# Tuning a minibinder against glutamate racemase

The target is glutamate racemase from Cyanobacteriota: MRSVQNSPIGVFDSGVGGLTVLRELYRQLPQESMLYFADTARLPYGNRSGAEILQYVREILVWMSQQNVKMVIMACNTSSALALDIVRSEFNFPILGVILPGARAAVKQGQRIGVISTPATAKSNAYRQAIQEINPKAQVWQVGCAEFVPLIEANRIHDPYTKQVAWKYLAPLLAQNIDTLVYGCTHYRHLSPIFQEIIPPTVNLIDPANFVVAAAKKELELMGLRHNEPPLPTRFAVSGCPQTFSQISQQWLGYYPLTEQVSLPMTINPSLVREELEILE

The starting design is a 94-residue minibinder: GKLEGGVYLQKEGDEVNITVYVYRFEDDKLHLDAKSTTVPVDDDNEDFDEDFYGDVEDYLEGNYDDVSDDEMQEVVEELKEEVKEELKEELEEQ

Structure prediction before any mutation:
Amino acid sequence: MRSVQNSPIGVFDSGVGGLTVLRELYRQLPQESMLYFADTARLPYGNRSGAEILQYVREILVWMSQQNVKMVIMACNTSSALALDIVRSEFNFPILGVILPGARAAVKQGQRIGVISTPATAKSNAYRQAIQEINPKAQVWQVGCAEFVPLIEANRIHDPYTKQVAWKYLAPLLAQNIDTLVYGCTHYRHLSPIFQEIIPPTVNLIDPANFVVAAAKKELELMGLRHNEPPLPTRFAVSGCPQTFSQISQQWLGYYPLTEQVSLPMTINPSLVREELEILE
Amino acid sequence: GKLEGGVYLQKEGDEVNITVYVYRFEDDKLHLDAKSTTVPVDDDNEDFDEDFYGDVEDYLEGNYDDVSDDEMQEVVEELKEEVKEELKEELEEQ
Repeated sequence: MRSVQNSPIGVFDSGVGGLTVLRELYRQLPQESMLYFADTARLPYGNRSGAEILQYVREILVWMSQQNVKMVIMACNTSSALALDIVRSEFNFPILGVILPGARAAVKQGQRIGVISTPATAKSNAYRQAIQEINPKAQVWQVGCAEFVPLIEANRIHDPYTKQVAWKYLAPLLAQNIDTLVYGCTHYRHLSPIFQEIIPPTVNLIDPANFVVAAAKKELELMGLRHNEPPLPTRFAVSGCPQTFSQISQQWLGYYPLTEQVSLPMTINPSLVREELEILE
Repeated sequence: GKLEGGVYLQKEGDEVNITVYVYRFEDDKLHLDAKSTTVPVDDDNEDFDEDFYGDVEDYLEGNYDDVSDDEMQEVVEELKEEVKEELKEELEEQ
């Protein structure tokens, strides 16, 4: 049996947005082996019910357990908002989400905190709750930015329309004189050059991807589980078309990843799936 | 650029914070101004808005000399309608 110390860190997202976290892992933890999974067959997550997201996350985590990961980073903000607190107790490896590390970083930087996110993440109130739990005096404004992910996925980052959409979503936050802005979706790093053209340079910009990786590093150090052999090449796995993922992801990675298609376990907890369907009726 | 407007509402306990903002883009810079007020969640009195909207109108007229009277009135009326619609939606969600 291979040592847990040299087992991979799992990272999952619904699509390419989690590659922001993977790139931070390469930068901060270059000696670690990585397993990246994207649930591309079931995109988009932002439109799914909480019950659907929870079931999808459970399937992914069972599969990751079968891959002998030592830790999982839930890179998707929507998954972190809706599923993390429930699934964390269901598995025997640490599971980190992006929201709490992002919230901690925001509170350290300021007290007037804006958050841009998917509508589902905004509606969950997860960032406000996490921020105000750390500092009850912090003021939080959230904007659900329904158009950003579709524009990024369509590779329209440089389209003049995308800058116009950014003005629309940022204006209400800037009207509150925010001192800090949180990128509450992993995709939004791609729009950071546009955001920096709009937002005053005195506003602190927080990408939770940087801070979830810092938290993972600290956790591995505390557990004594830092990788001590040369890292294995990153494995990329998807539930949908591997060629499509490789083509889209190469612009994020700077190389063409070898991607495998996998089938997720369908029946991890039939009673939980049944109960969620009955609730939705 | 053309002067645009929007509103942001945030319910905090028994109150709703209302922010109206106007913005336009000139020379690759966003020009933005905002005013805020707070109303109780159980307040359905239309008169609570008269002083606030008067202050908004006075501020905009005093600070946007290059905007025509027709454009200014259109922006103000759109802000009033948007506040009314968003406040109704926010109060119905309780």

The site on the target has two neighbouring parts. One is a strand running from V140 to V143, with R128 on a helix nearby. The other is a largely hydrophobic helical surface that includes W167, A171, P172, L174, A175 and Q176.

The binder meets this site with three strands. On the first, Y8 and Q10 hydrogen-bond to the backbone of the target's strand. T19, Y21, Y23 and F25 on the second, and L32 and A34 on the third, lie against the helical surface.

All structures and binding effects here come from computation, not from measurement. Each variant is made from the best design so far, called the template, and compared with it. Mutations always refer to binder residues.

## 1. Y8→F and Y21→W

If the binder takes on Y8→F and Y21→W, its engagement with the target will likely be severely impaired. In the template, Y8 rests against the target's W141, Q142, V143 and P172 and hydrogen-bonds to the Q142 backbone. Binder Y21 covers the target's A171, P172 and A175.

Phenylalanine lacks tyrosine's hydroxyl, and tryptophan needs more room. Either change could be responsible, and the variant has no reliable modelled placement to help separate them.

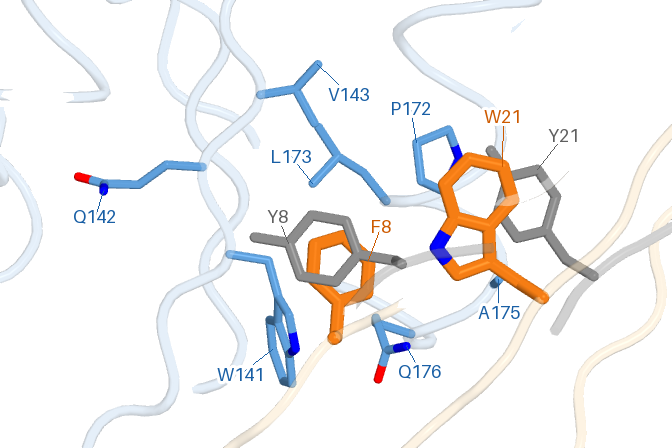
Y8→F and Y21→W are shown near target W141, Q142, P172 and A175, with old side chains gray, new ones orange and target residues blue. Here and below, any dashes link polar atoms that lie close in one sampled model; some don't hold up in repeat predictions, and the text doesn't count them.

## 2. T19→N, Y21→I and D28→Y

The binder is altered by T19→N, Y21→I and D28→Y, and its predicted grip is greatly loosened. In the template, T19 hydrogen-bonds to target Q176, while D28, in a loop, only grazes target E197.

The new contacts are too uncertain to read. Asparagine may place its polar group poorly, and isoleucine may be unable to cover the target helix as a broad ring does.

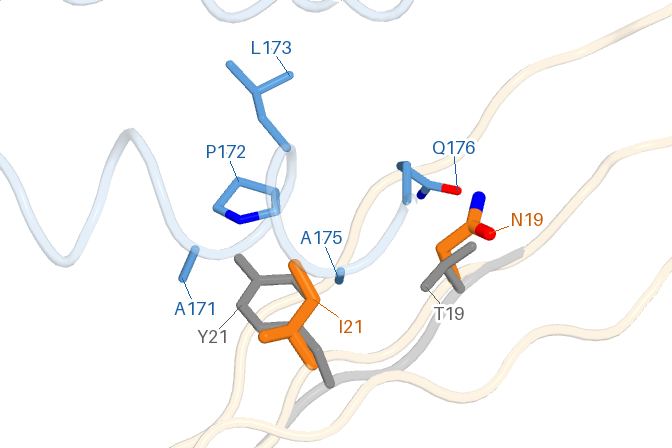
Y21→I and T19→N are laid onto the template's pose beside target A171, P172, A175 and Q176.

## 3. Y8→F, D28→Q and L32→F

For Y8→F, D28→Q and L32→F, the forecast is a large impairment. Binder F8 still touches target W141 and V143 but loses P172 and the hydrogen bond to Q142. Binder F32 lies on target A171, P172 and A175, leaving L174, and binder Q28 makes no lasting contact.

The whole binder shifts, bringing its L30 onto target W167 and taking its Y23 off target A171. Both variants with F8 fare badly, which suggests that the hydroxyl helps position the binder, though neither isolates it.

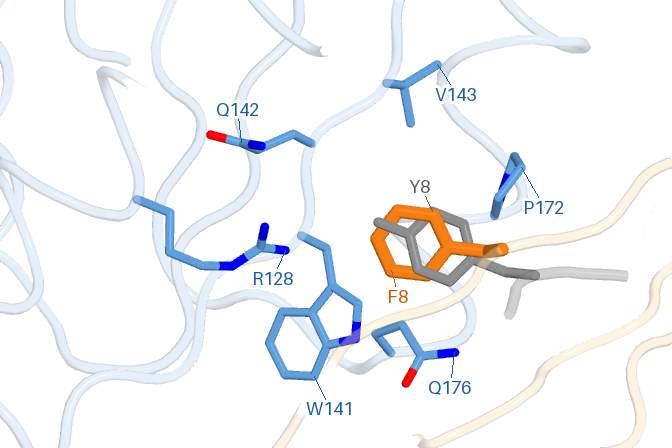
Y8→F is shown with target W141, Q142, V143 and P172.

## 4. Q10→M and F25→Y

Should Q10→M and F25→Y be adopted, the target is expected to be held about as tightly, so the template stays. Binder Q10 hydrogen-bonds to target R128 and the V140 backbone. Methionine gives up those bonds and leans on target W141, so hydrophobic packing may compensate for lost polar contacts. At binder position 25, tyrosine meets target W167 as phenylalanine does.

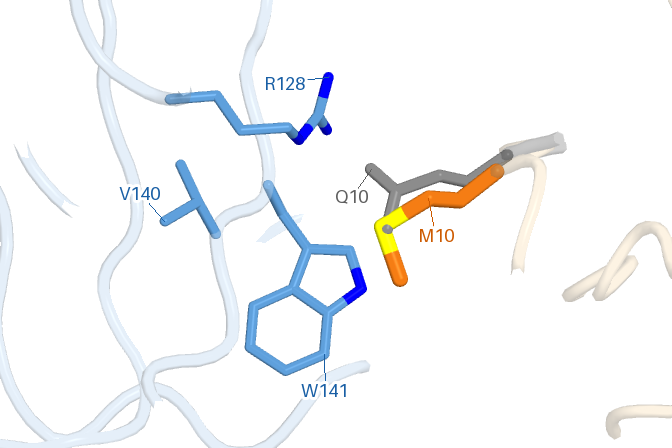
Q10→M is shown with target R128, V140 and W141.

## 5. Y23→L, F25→V and A34→V

Benchmarked against the template, the variant with Y23→L, F25→V and A34→V ranks lower for predicted binding. Binder Y23 sits against target A171, which leucine hardly reaches. The two valines keep their predecessors' partners, target W167 and A175.

Elsewhere, binder D28 gains a salt bridge to target K163 but also approaches the like charge of target E197. A plausible reading is that replacing two rings with smaller side chains thins the packing along the helix.

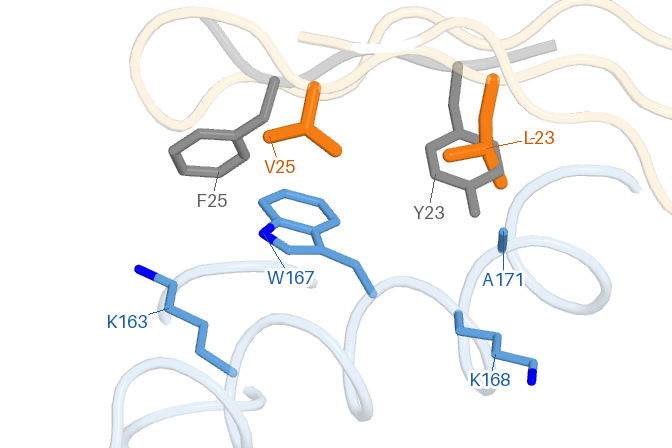
Y23→L and F25→V appear beside target K163, W167, K168 and A171.

## 6. L9→F, Y21→F and D55→E

With L9→F, Y21→F and D55→E, the binder will likely engage the target far less well. Binder F21 keeps target A171 and P172 but loses A175. Binder positions 9, on the first strand, and 55, on the first helix, have no regular target contact before or after.

That small change hardly explains so large a drop. A bulkier residue 9 might disturb the binder's own fold, but this is conjecture.

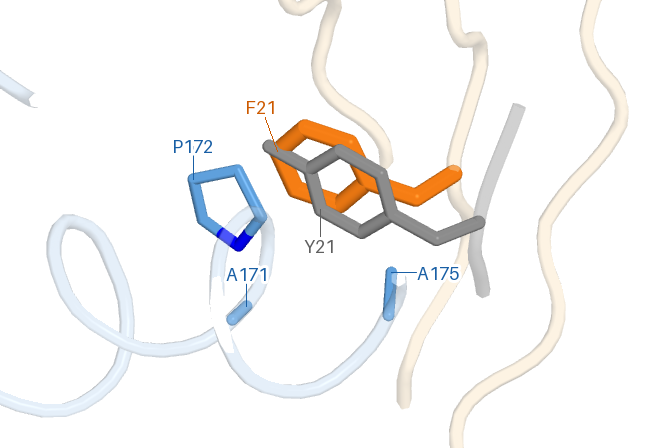
Y21→F is shown with target A171, P172 and A175.

## 7. Y21→P and D28→S

The binder receives Y21→P and D28→S, and its computed grip is much weakened. No dependable complex emerges. Proline removes the ring that covers target A171, P172 and A175. It also lacks the backbone NH used in strand pairing, so it may distort the binder's second strand. The serine's share cannot be separated.

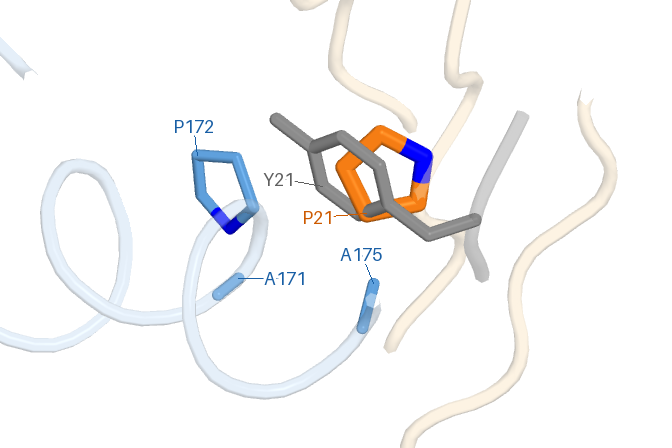
Y21→P appears beside target A171, P172 and A175.

## 8. G5→H and D65→E

G5→H and D65→E together bring a probable improvement, and this variant becomes the template. Neither binder position, 5 on the first strand or 65 in a loop, touches the target steadily in either design, so contacts do not explain the gain. Replacing a flexible glycine may steady the strand that carries Y8 and Q10, but either mutation could be responsible.

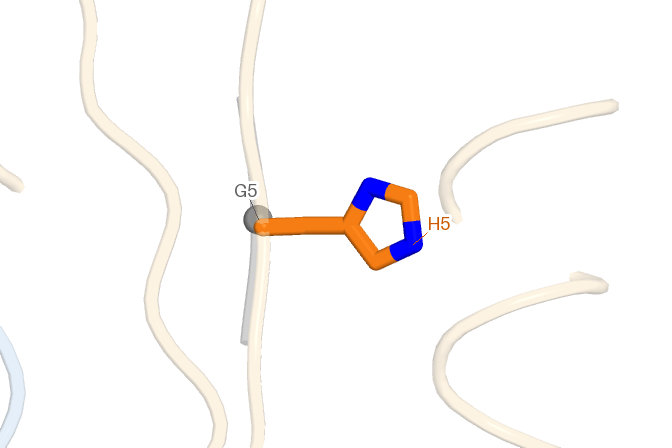
G5→H is shown with no target residue close enough to draw.

## 9. Y23→F, L32→A and A34→V

Should Y23→F, L32→A and A34→V be adopted, the target is predicted to be held far more weakly. The template's L32 lies against target L174 and A175, and alanine would remove most of that hydrophobic bulk. Binder position 23 also loses its hydroxyl near target A171, while position 34 grows beside target A175. Shortening the leucine is a reasonable suspect, but the variant cannot be placed well enough to check.

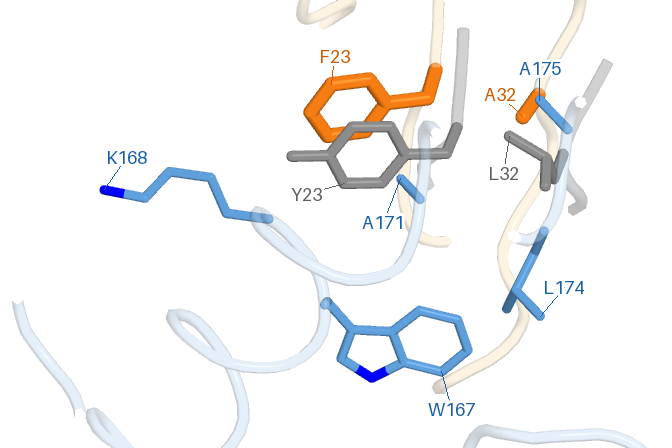
Y23→F and L32→A are shown with target W167, A171, L174 and A175.

## 10. Y21→F and A34→Q

Against the template, the variant with Y21→F and A34→Q ranks far lower for predicted binding. Both original residues touch target A175, so the mutations alter the same patch. A long, polar glutamine may fit poorly where alanine meets alanine, and the missing tyrosine hydroxyl may add to the cost. Both ideas are tentative because the bound arrangement is unresolved.

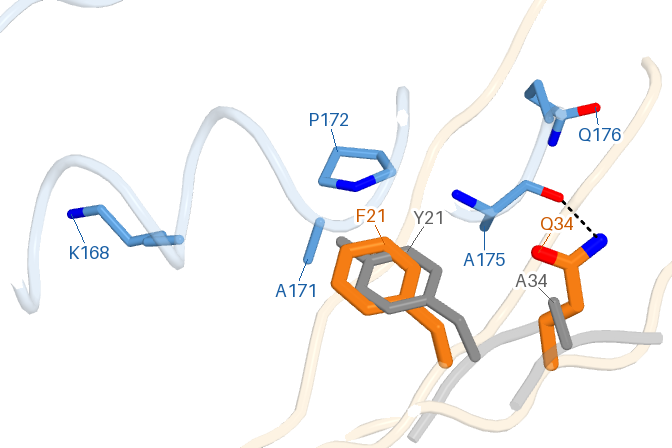
Y21→F and A34→Q appear near target A171, P172, A175 and Q176.

## 11. G13→E and Y21→F

If the binder takes on G13→E and Y21→F, its engagement will likely be impaired. Binder F21 retains target A171, P172 and A175, and binder position 13 has no steady partner on the target, so the contacts offer no explanation.

The loop may need glycine's flexibility. However, all three variants containing Y21→F lose ground with different companions, which hints that tyrosine itself is preferred.

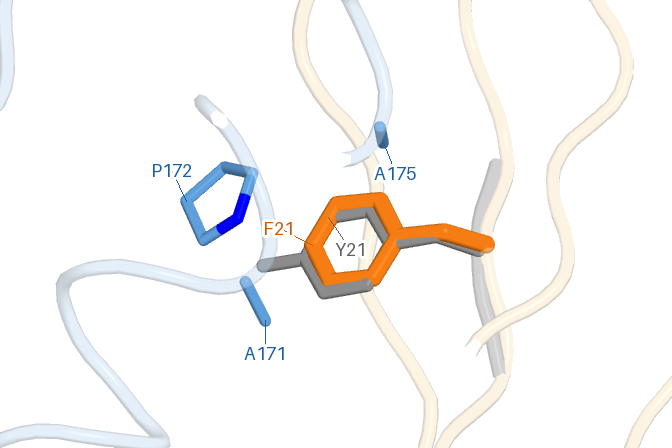
Y21→F is drawn alongside target A171, P172 and A175.

## 12. Q10→E and L32→I

The binder is altered by Q10→E and L32→I, and its modelled grip loosens sharply. At binder position 10, a hydrogen bond to target R128 becomes a salt bridge. Binder I32 keeps target L174 and A175 and adds A171.

These contacts look favorable and do not account for the loss. Stripping water from a charged glutamate may cost more than the bridge repays, or isoleucine's branching may fit awkwardly. Extra contacts alone do not make a better design.

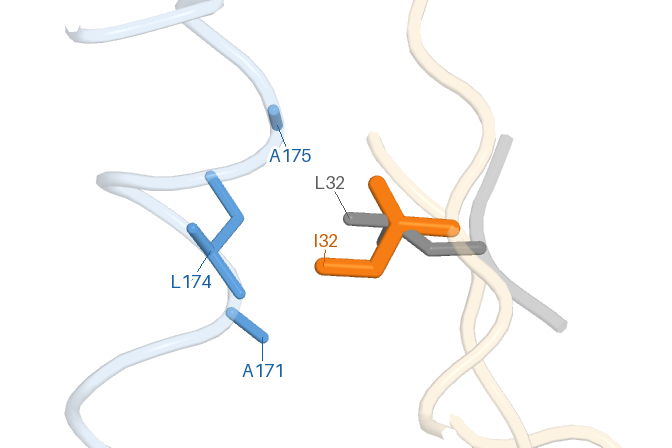
L32→I is shown with target A171, L174 and A175.

## 13. L30→F, A34→S and V75→I

For L30→F, A34→S and V75→I, the forecast is an improvement, and all three pass into the template. On the binder's third strand, L30 only brushes target W167 and L174. Phenylalanine settles against both and also reaches target A171 and I198.

Binder S34 stays on target A175, and I75, in the binder's second helix, makes no steady target contact. Binder Y23 gains target K168, while binder Y21 loses target A175. Filling the hydrophobic patch with a ring is the likeliest cause of the gain, although F30 is not tested alone.

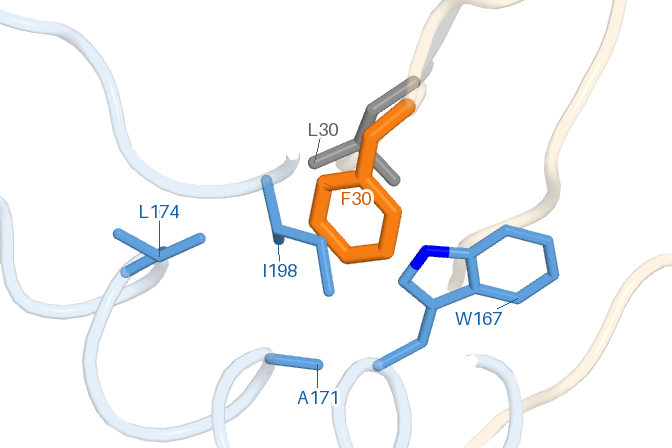
L30→F appears beside target W167, A171, L174 and I198.

## 14. T19→H, Y23→Q and F25→W

Should T19→H, Y23→Q and F25→W be introduced, a far weaker hold is expected. The template's Y23 now spans target W167, K168 and A171, a surface that glutamine would probably cover poorly. Histidine may break the hydrogen bond to target Q176, and tryptophan may crowd target W167. Without a trustworthy model of the complex, these remain possibilities.

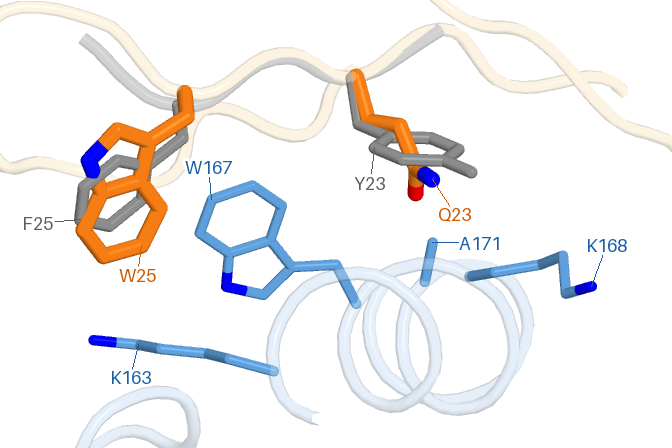
F25→W and Y23→Q are laid onto the template's pose near target K163, W167, K168 and A171.

## 15. Q10→Y and Y21→L

Compared with the template, the variant with Q10→Y and Y21→L ranks much lower for computed binding. Binder Y10 trades the hydrogen bonds to target R128 and V140 for packing on W141. Binder L21 keeps only target P172, and the unchanged binder Y23 comes away from target W167, K168 and A171.

Methionine makes a similar trade in variant 4 with no net penalty. That points toward the lost ring at 21 or the added bulk at 10, and shows how damage can spread to an unmutated residue.

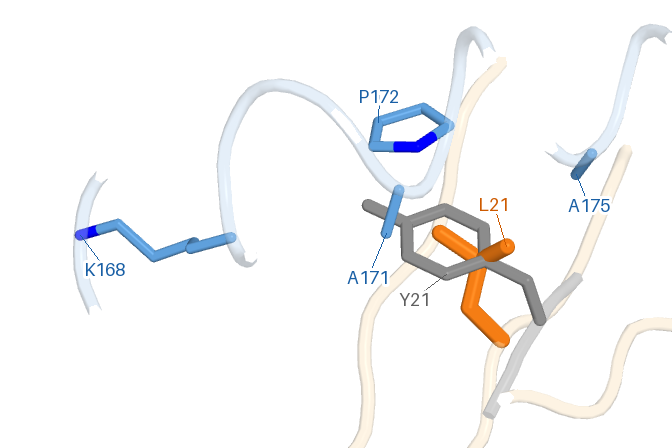
Y21→L is shown with target K168, A171, P172 and A175.

## 16. L9→I and N45→D

If the binder takes on L9→I and N45→D, its engagement will likely be preserved, and the template is unchanged. Neither position makes lasting target contact. Side chains alternate faces along a strand, so binder residue 9 presumably points away from the face bearing Y8 and Q10. The new charge in the loop at 45 also appears tolerated.

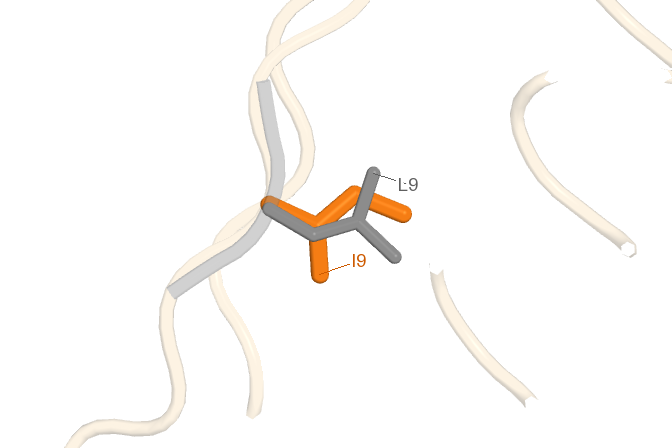
L9→I is shown with no target residue near enough to include.

## 17. E26→K, G54→D and K80→Y

The binder receives E26→K, G54→D and K80→Y, and its predicted grip stays about as it was, so none is carried forward. These positions lie on the binder's second strand, first helix and second helix. Each changes charge, but none engages the target before or after, which probably explains the indifference.

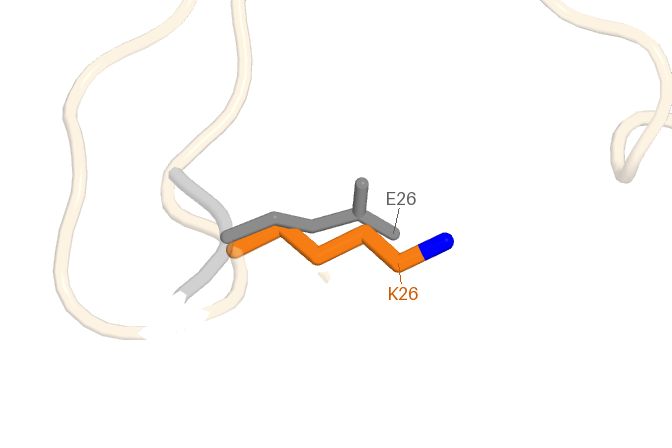
E26→K is shown with no target residue within drawing range.

## The final design and what the target wants

The best design is variant 13, which carries G5→H, L30→F, A34→S, D65→E and V75→I. It ranks far above the starting design for predicted binding, and its interface is modelled with confidence.

Its sequence is: GKLEHGVYLQKEGDEVNITVYVYRFEDDKFHLDSKSTTVPVDDDNEDFDEDFYGDVEDYLEGNYEDVSDDEMQEIVEELKEEVKEELKEELEEQ

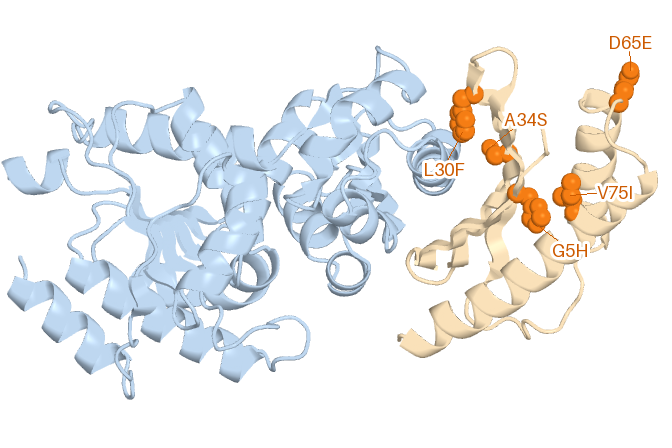
The whole final complex shows the target in pale blue and the binder in pale orange, with side chains that differ from the start as orange spheres.

The predictions favor a binder that hydrogen-bonds to the target's strand and spreads aromatic side chains over the adjoining helix. Because every variant combines mutations, preferences at single positions are inferences.

At the target's strand, they favor tyrosine at binder position 8, bonded to the backbone of target Q142 and resting on W141 and P172. Glutamine at 10 pairs with target R128 and V140, although methionine appears tolerated.

Along the helix, they favor binder tyrosines at 21, over target A171 and P172, and at 23, over target W167, K168 and A171. Phenylalanine or tyrosine at 25 suits target W167, and phenylalanine at 30 fills the patch extending to target L174 and I198. Binder L32 and a small alanine or serine at 34 cover target A175, while binder T19 bonds to target Q176.

The predictions argue against removing the hydroxyl at binder position 8 or 21, replacing the rings at 21 and 23, putting proline in the second strand, reshaping L32, or placing valine or glutamine at 34. They favor keeping this core and adding hydrophobic bulk where a side chain falls just short of the target.